Biochemist: The target is a winged helix-turn-helix domain-containing protein from Clostridium.

Target sequence: MEAVIRRINAQDEELKLSFEDILIDTTCFKVWVGGKDIELTSKEFEILKIFIENKGRILTREIILNQLWGYDFYGDARVIDTHIKNLRCKLKIDYIKTIRGVGYKLEK

Starting minibinder: SDPEDEEIIRLFYELLRRLYDKLKDLIRNGDPNDPKVIAEKRRLRKRAERAYREVRRAYPGHDLSEIDELYNAMMRLQ

In silico complex, binder last:
């Protein structure tokens, strides 16, 4: 029993990601900022996860689109801008920087 | 170069590669006069062009020669 629980807990710890005061749990789609629980939509959570996995790197609209919808996306790439706006508003952070004409970057 | 930047650049390459392969398939197997085939070819080219523009702007100091070659090959397709 304990060996099974230890493996499960180790796996769960690998699925928790953080950046500064942001913590996410990818198994249950939970997000905290400064210890406060924040409710995100599924797409907002996935975008935040992508940023934390790639902190300090420029993520363009097309890369974010590819990660969320693949190459079968038929809509307007500017939908990414709307999700970023909503995510910033909900998290009340300034860590997601706009790189004009290129995309976005997670950095302090 | 930074190993993390190389990972993102590989994602761009994989995206462009998928778009290129789909475009080649459409050209070889699609009816060139079918409006749906014409529209899909245009969509694939526009996504590739956008992705290429983005990686060039985002990573201007990196070796993008493989991406350049792939994009140029894609743009030469009929």
């Amino acid at each position: 029993m304990e060996a099974v629980i230890r493996r499960i807990n180790a796996q769960d710890e690998e699925l928790k990601l953080s950046f500064e005061d942001i913590l996410i749990d990818t198994t249950c789609f939970k997000v905290w900022v400064g210890g406060k629980d924040i409710e995100l939509t599924s797409k907002e959570f996935e975008i935040l996860k992508i940023f934390i996995e790639n902190k300090g790197r420029i993520l363009t609209r097309e890369i974010i689109l590819n990660q969320l919808w693949g190459y079968d996306f038929y809509g307007d790439a500017r939908v990414i801008d709307t999700h970023i706006k909503n995510l910033r508003c909900k998290l009340k952070i300034d860590y997601i920087k706009t790189i004009r004409g290129v995309g976005y970057k997670l950095e302090k | 170069s930074d190993p993390e930047d190389e990972e993102i650049i590989r994602l761009f390459y994989e995206l462009l590669r998928r778009l290129y392969d789909k475009l080649k398939d459409l050209i070889r197997n699609g009816d060139p006069n079918d409006p749906k085939v014409i529209a899909e070819k245009r969509r694939l080219r526009k996504r590739a062009e956008r992705a290429y523009r983005e990686v060039r702007r985002a990573y201007p100091g990196h070796d993008l020669s493989e991406i350049d070659e792939l994009y140029n090959a894609m743009m030469r397709l009929q």

Structural biologist: All structures and binding outcomes here are computed predictions, not measurements.

Biochemist: In the first round, how does the binder mutation R43→F affect binding strength?

Structural biologist: Predicted strength decreases, so the starting design stays. R43, on the binder's second helix, hydrogen-bonds to the backbone of target Y71 and F73 and rests against Y74. Phenylalanine cannot donate those bonds, which may explain why the variant finds no reliable placement.

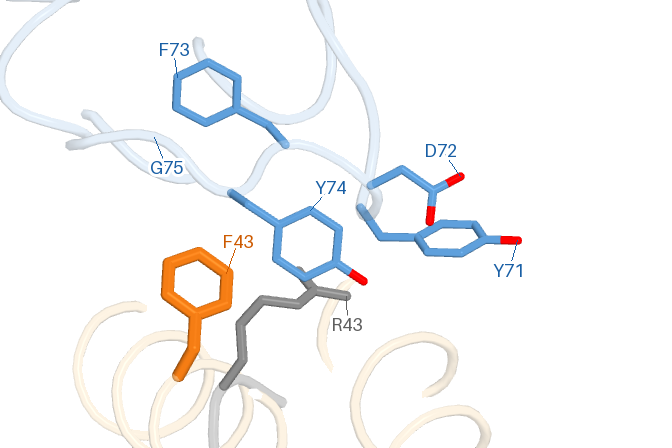
R43→F beside target Y71, F73 and Y74, with the old side chain gray, the new one orange and target residues blue. These views use one predicted model apiece and draw its polar contacts as dashes; a bond that most other predictions lack is treated as absent in the text.

Biochemist: Does E7→K/G61→D enhance affinity, reduce it or leave it alone?

Structural biologist: It enhances predicted affinity and becomes the best design so far. Position 7, on the first helix, trades a salt bridge with target R57 for a hydrogen bond to N54. Binder loop position 61 makes no lasting contact either way, but neither mutation can take sole credit.

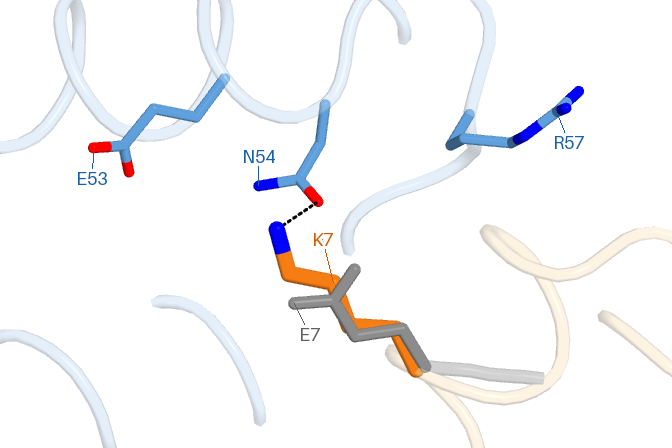
E7→K near target E53, N54 and R57.

Biochemist: What does I8→L/A51→L mean for target engagement?

Structural biologist: Weaker engagement is predicted, so both are dropped. Binder I8 grazes target N54, I58, L59 and I63, whereas leucine leans on R57. Position 51 meets target E62 before and after. The contacts don't reveal which mutation costs more.

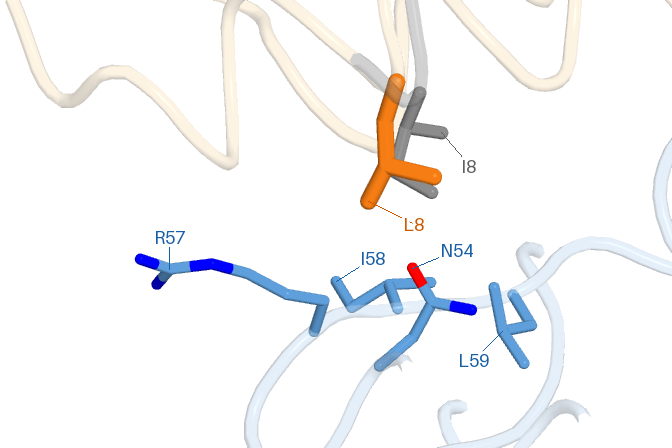
I8→L among target N54, R57, I58 and L59.

Biochemist: Might R43→F bind more poorly when added to the best design so far?

Structural biologist: Yes, poorer binding is expected, and arginine stays. Again there is no dependable pose, suggesting that a ring cannot replace arginine's hydrogen bonds to the target's Y71 and F73 backbone.

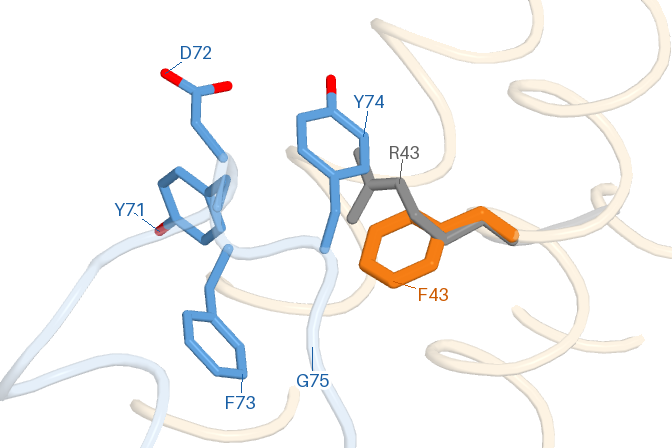
R43→F alongside target residues Y71 to G75.

Biochemist: Does L11→M/R18→K strengthen or weaken binding?

Structural biologist: It is predicted to strengthen it, and both carry forward. On the first helix, M11 keeps leucine's contact with target I63 and also reaches Q67, while K18 gives up arginine's packing on target Y71 and just brushes N66. Methionine's flexible reach may help, though the pair isn't separated.

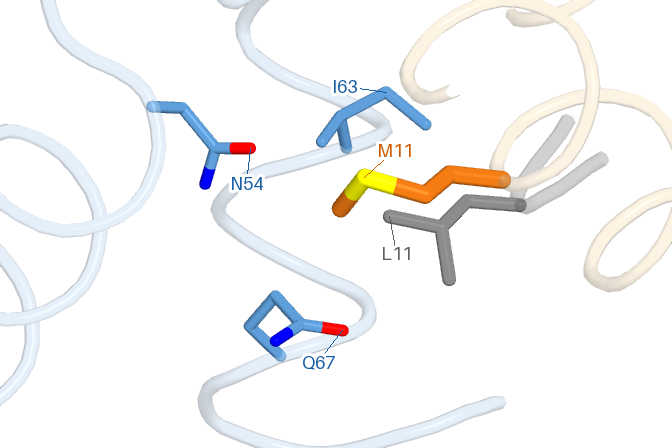
L11→M near target N54, I63 and Q67.

Biochemist: Would R43→F/R47→N/Y59→E lose grip on the target?

Structural biologist: Yes, its predicted grip loosens greatly, and it is discarded. Besides R43's bonds, it removes R47's salt bridge to target E62 and hydrogen bond to the G70 backbone, plus the bond from binder loop residue Y59 to the target's I58 backbone. No convincing pose emerges, plausibly because several polar anchors go together.

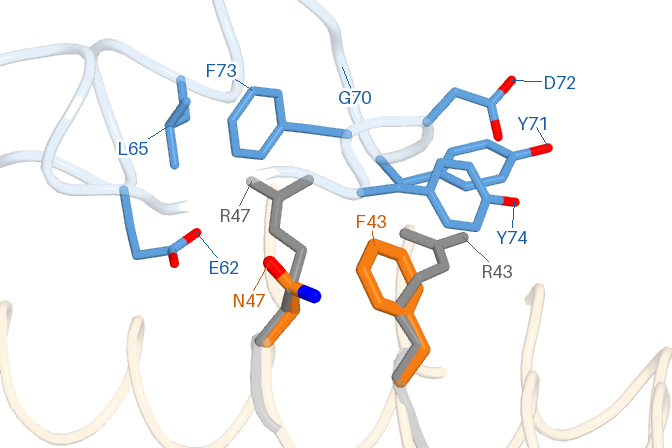
R43→F/R47→N laid onto the earlier design's pose, near target E62, G70, Y71 and F73.

Biochemist: What is the impact of K18→Y/E40→Y?

Structural biologist: Predicted binding strength falls sharply, so neither is kept. Y18 lies against target Y71 and hydrogen-bonds to D72, while Y40 keeps glutamate's bond to target Y74 and adds packing. However, binder I8 loses target N54, and binder L15 shifts from E62 and N66 to Y71. The bulky rings may displace the first helix.

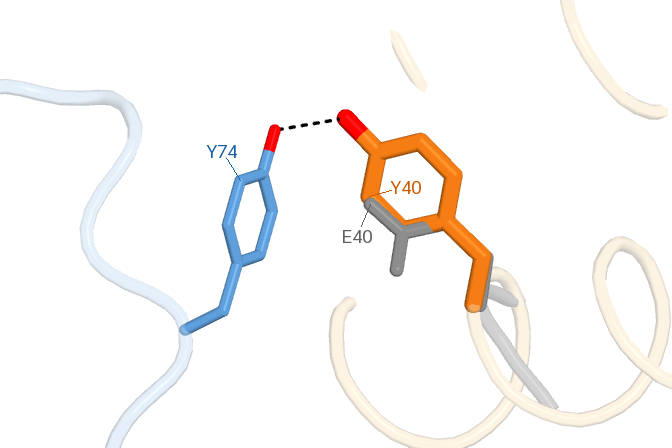
E40→Y beside target Y74, with the old binder laid onto the new pose.

Biochemist: How would you categorise E40→R?

Structural biologist: Affinity-enhancing in the prediction, making it the best design so far. This second-helix position swaps a hydrogen bond to target Y74 for a salt bridge with D72. Binder L15, L19 and R47 gain packing against target Y71, although R43 loses its bond to that backbone. Positive charge seems to suit this acidic loop.

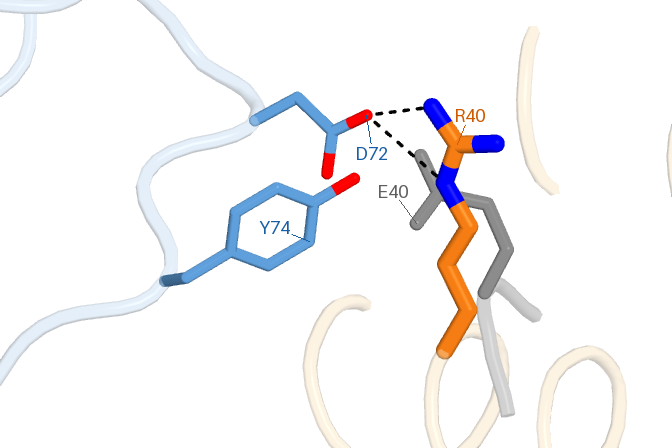
E40→R with target D72 and Y74.

Biochemist: What follows for engagement with K22→R?

Structural biologist: Probably weaker engagement, by the prediction, so lysine remains. Both side chains reach from the first helix to lie against target Y71, and the contacts don't explain the difference.

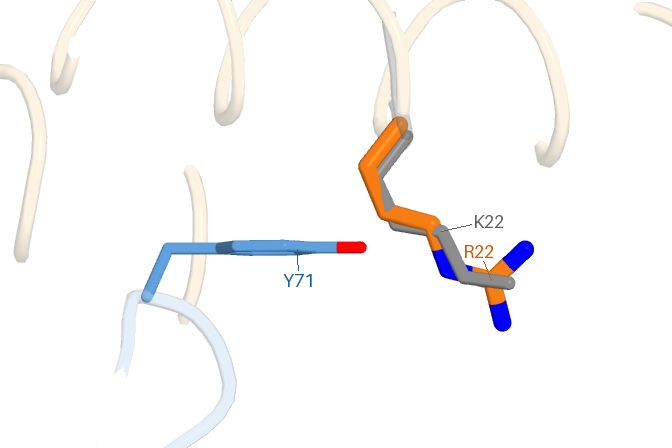
K22→R next to target Y71.

Biochemist: Should we expect E4→D/R47→Y to bind more poorly?

Structural biologist: Yes, much poorer binding is expected, with no reliable pose, and it is set aside. Binder E4 rests on target R57. Binder R47 pairs with target E62, packs against L65 and Y71, and bonds to the backbone of E62, G70 and Y71. Tyrosine probably cannot reproduce that charged network, though the shorter D4 may contribute.

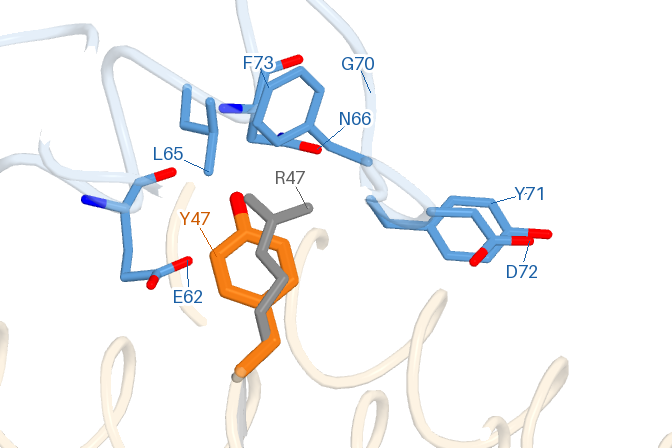
R47→Y laid onto the earlier design's pose, near target E62, L65, G70 and Y71.

Biochemist: Is E4→I/L15→D/K18→F stronger or weaker?

Structural biologist: It is predicted to be far weaker and goes no further. Beforehand, binder E4 touches target R57, K18 now touches Y71, and L15 nestles among E62, N66 and Y71. The variant has no trustworthy placement. Putting aspartate beside acidic E62 is a plausible cause, but it isn't isolated.

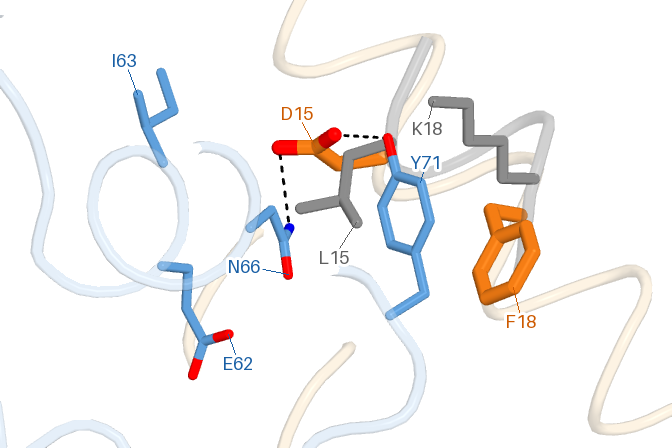
L15→D/K18→F near target E62, N66 and Y71.

Biochemist: Would K7→R/L44→Y loosen the grip?

Structural biologist: No, the predicted grip stays about the same, and the best design so far stands. R7 retains the bond to target N54 and adds one to the E53 backbone. On the second helix, Y44 keeps leucine's packing on target D72, hydrogen-bonds to it and reaches Y71. These extra contacts bring no clear gain.

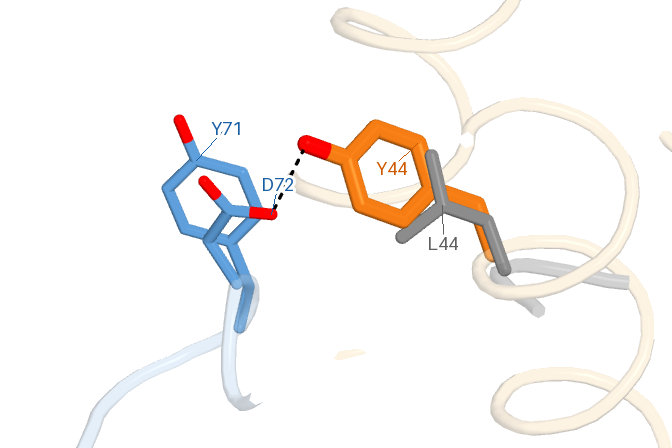
L44→Y beside target Y71 and D72.

Biochemist: How does E4→G affect binding strength?

Structural biologist: Predicted strength increases, and glycine is adopted. Near the start of the first helix, glutamate packs against target R57, which glycine hardly reaches. That packing appears dispensable, but the contacts don't account for the improvement.

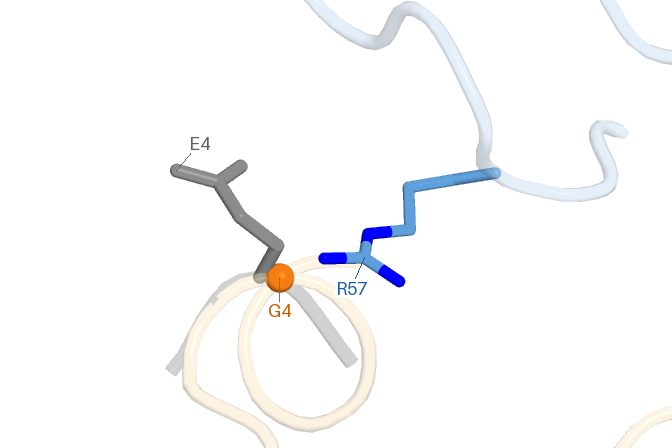
E4→G near target R57.

Biochemist: Is L19→R enhancing, reducing or neutral for affinity?

Structural biologist: It reduces predicted affinity, so leucine stays. From the first helix, arginine keeps the packing on target Y71, bonds to its backbone and forms a salt bridge with E62. Meanwhile, binder R47 trades backbone bonds at target E62 and G70 for one at F73, and binder L44 moves from D72 to Y71. The rearrangement may outweigh the gains in this setting.

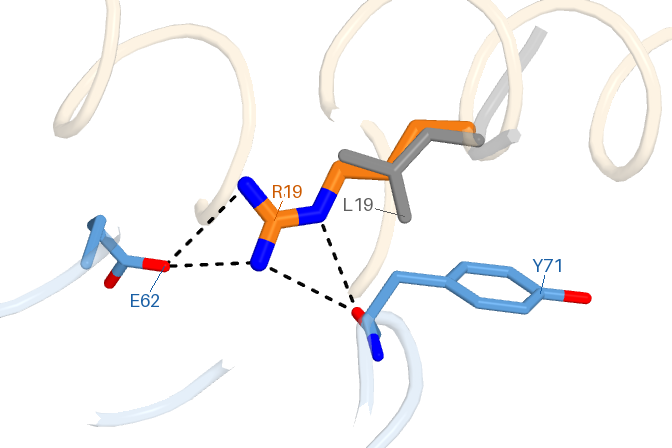
L19→R with target E62 and Y71.

Biochemist: What do you predict for engagement with F12→H/L19→R/L23→V?

Structural biologist: Stronger engagement is predicted, making this the best design so far. H12, on the first helix, preserves phenylalanine's packing on target T60 and I63 and adds a hydrogen bond to T60. R19 makes the same contacts as before and R47 shifts similarly, but L44 keeps target D72. Position 23 has no persistent target contact. Since L19→R alone does worse, F12→H, L23→V or both apparently tip the balance.

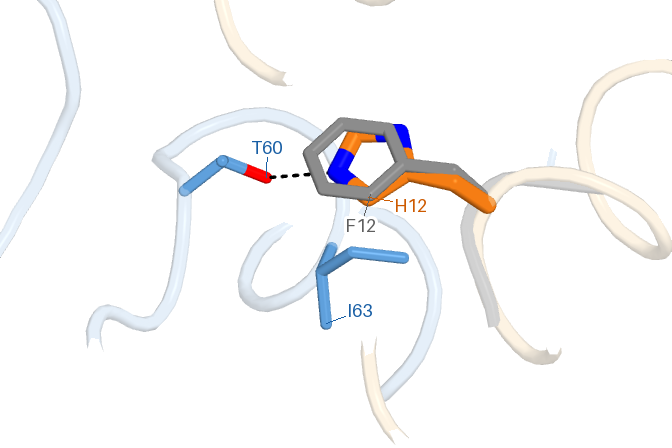
F12→H against target T60 and I63.

Biochemist: Might K7→T/R57→M/A58→F bind more poorly?

Structural biologist: Yes, far poorer binding is expected, and none is retained. T7 loses lysine's hydrogen bond to target N54. At the second helix's end, binder R57 bonds to the target's G101 backbone and touches V102, whereas methionine turns to R100. F58 spreads beyond target I58 to T60, I99, R100, V102 and G103, while binder M11 loses target Q67. Lost hydrogen bonds or crowding could be responsible.

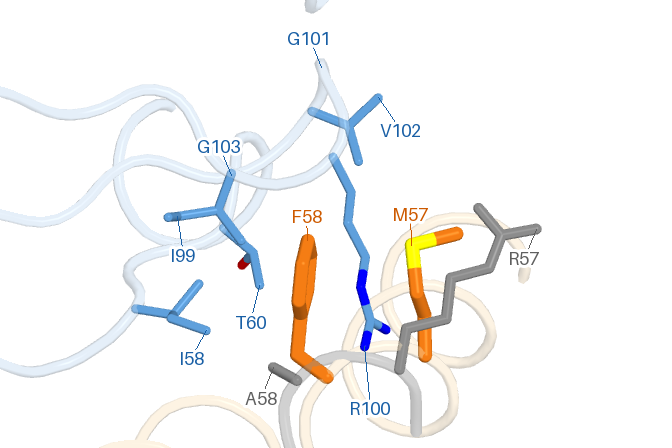
R57→M/A58→F among target I58, T60 and I99 to G103.

Biochemist: Which design is best overall?

Structural biologist: The one from round fifteen, carrying E4→G/E7→K/L11→M/F12→H/R18→K/L19→R/L23→V/E40→R/G61→D. It has a confidently modelled interface and is predicted to bind far better than the start.

Final sequence: SDPGDEKIIRMHYELLRKRYDKVKDLIRNGDPNDPKVIARKRRLRKRAERAYREVRRAYPDHDLSEIDELYNAMMRLQ

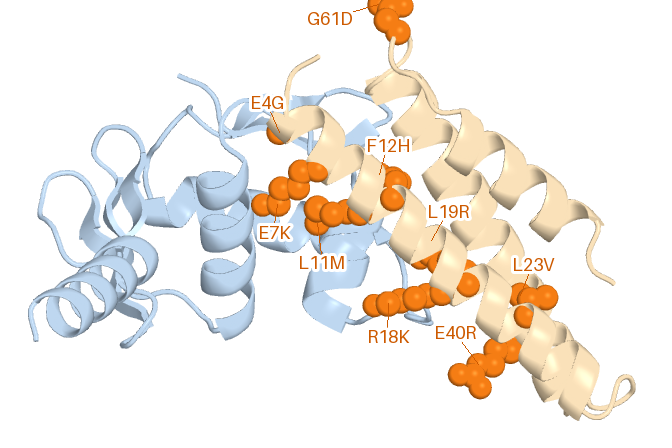
The final complex, with the target pale blue, the binder pale orange and side chains that differ from the start as orange spheres.

Biochemist: What does this target want from a binder?

Structural biologist: The predictions favor arginines facing its acidic residues and exposed loop backbone: binder R40 and R43 at target D72, and R47 at E62. R19 joins them at E62, but is favored only alongside H12 and V23.

Along the first helix, the favored design places nonpolar I8, M11 and L15 against target L59, I63 and Y71 respectively. K7 and H12 hydrogen-bond to target N54 and T60, and lysines 18 and 22 lie against Y71. Binder E54, R57, small A58 and Y59 cover the target's I58, T60 and G101 region, while position 4 needs no side chain.

The predictions argue against phenylalanine at 43 and arginine at 22. More tentatively, since these come in combinations, avoid replacing R47, making 15 acidic or putting aromatic rings at 18, 40 or 58. More contacts alone do not guarantee better predicted binding.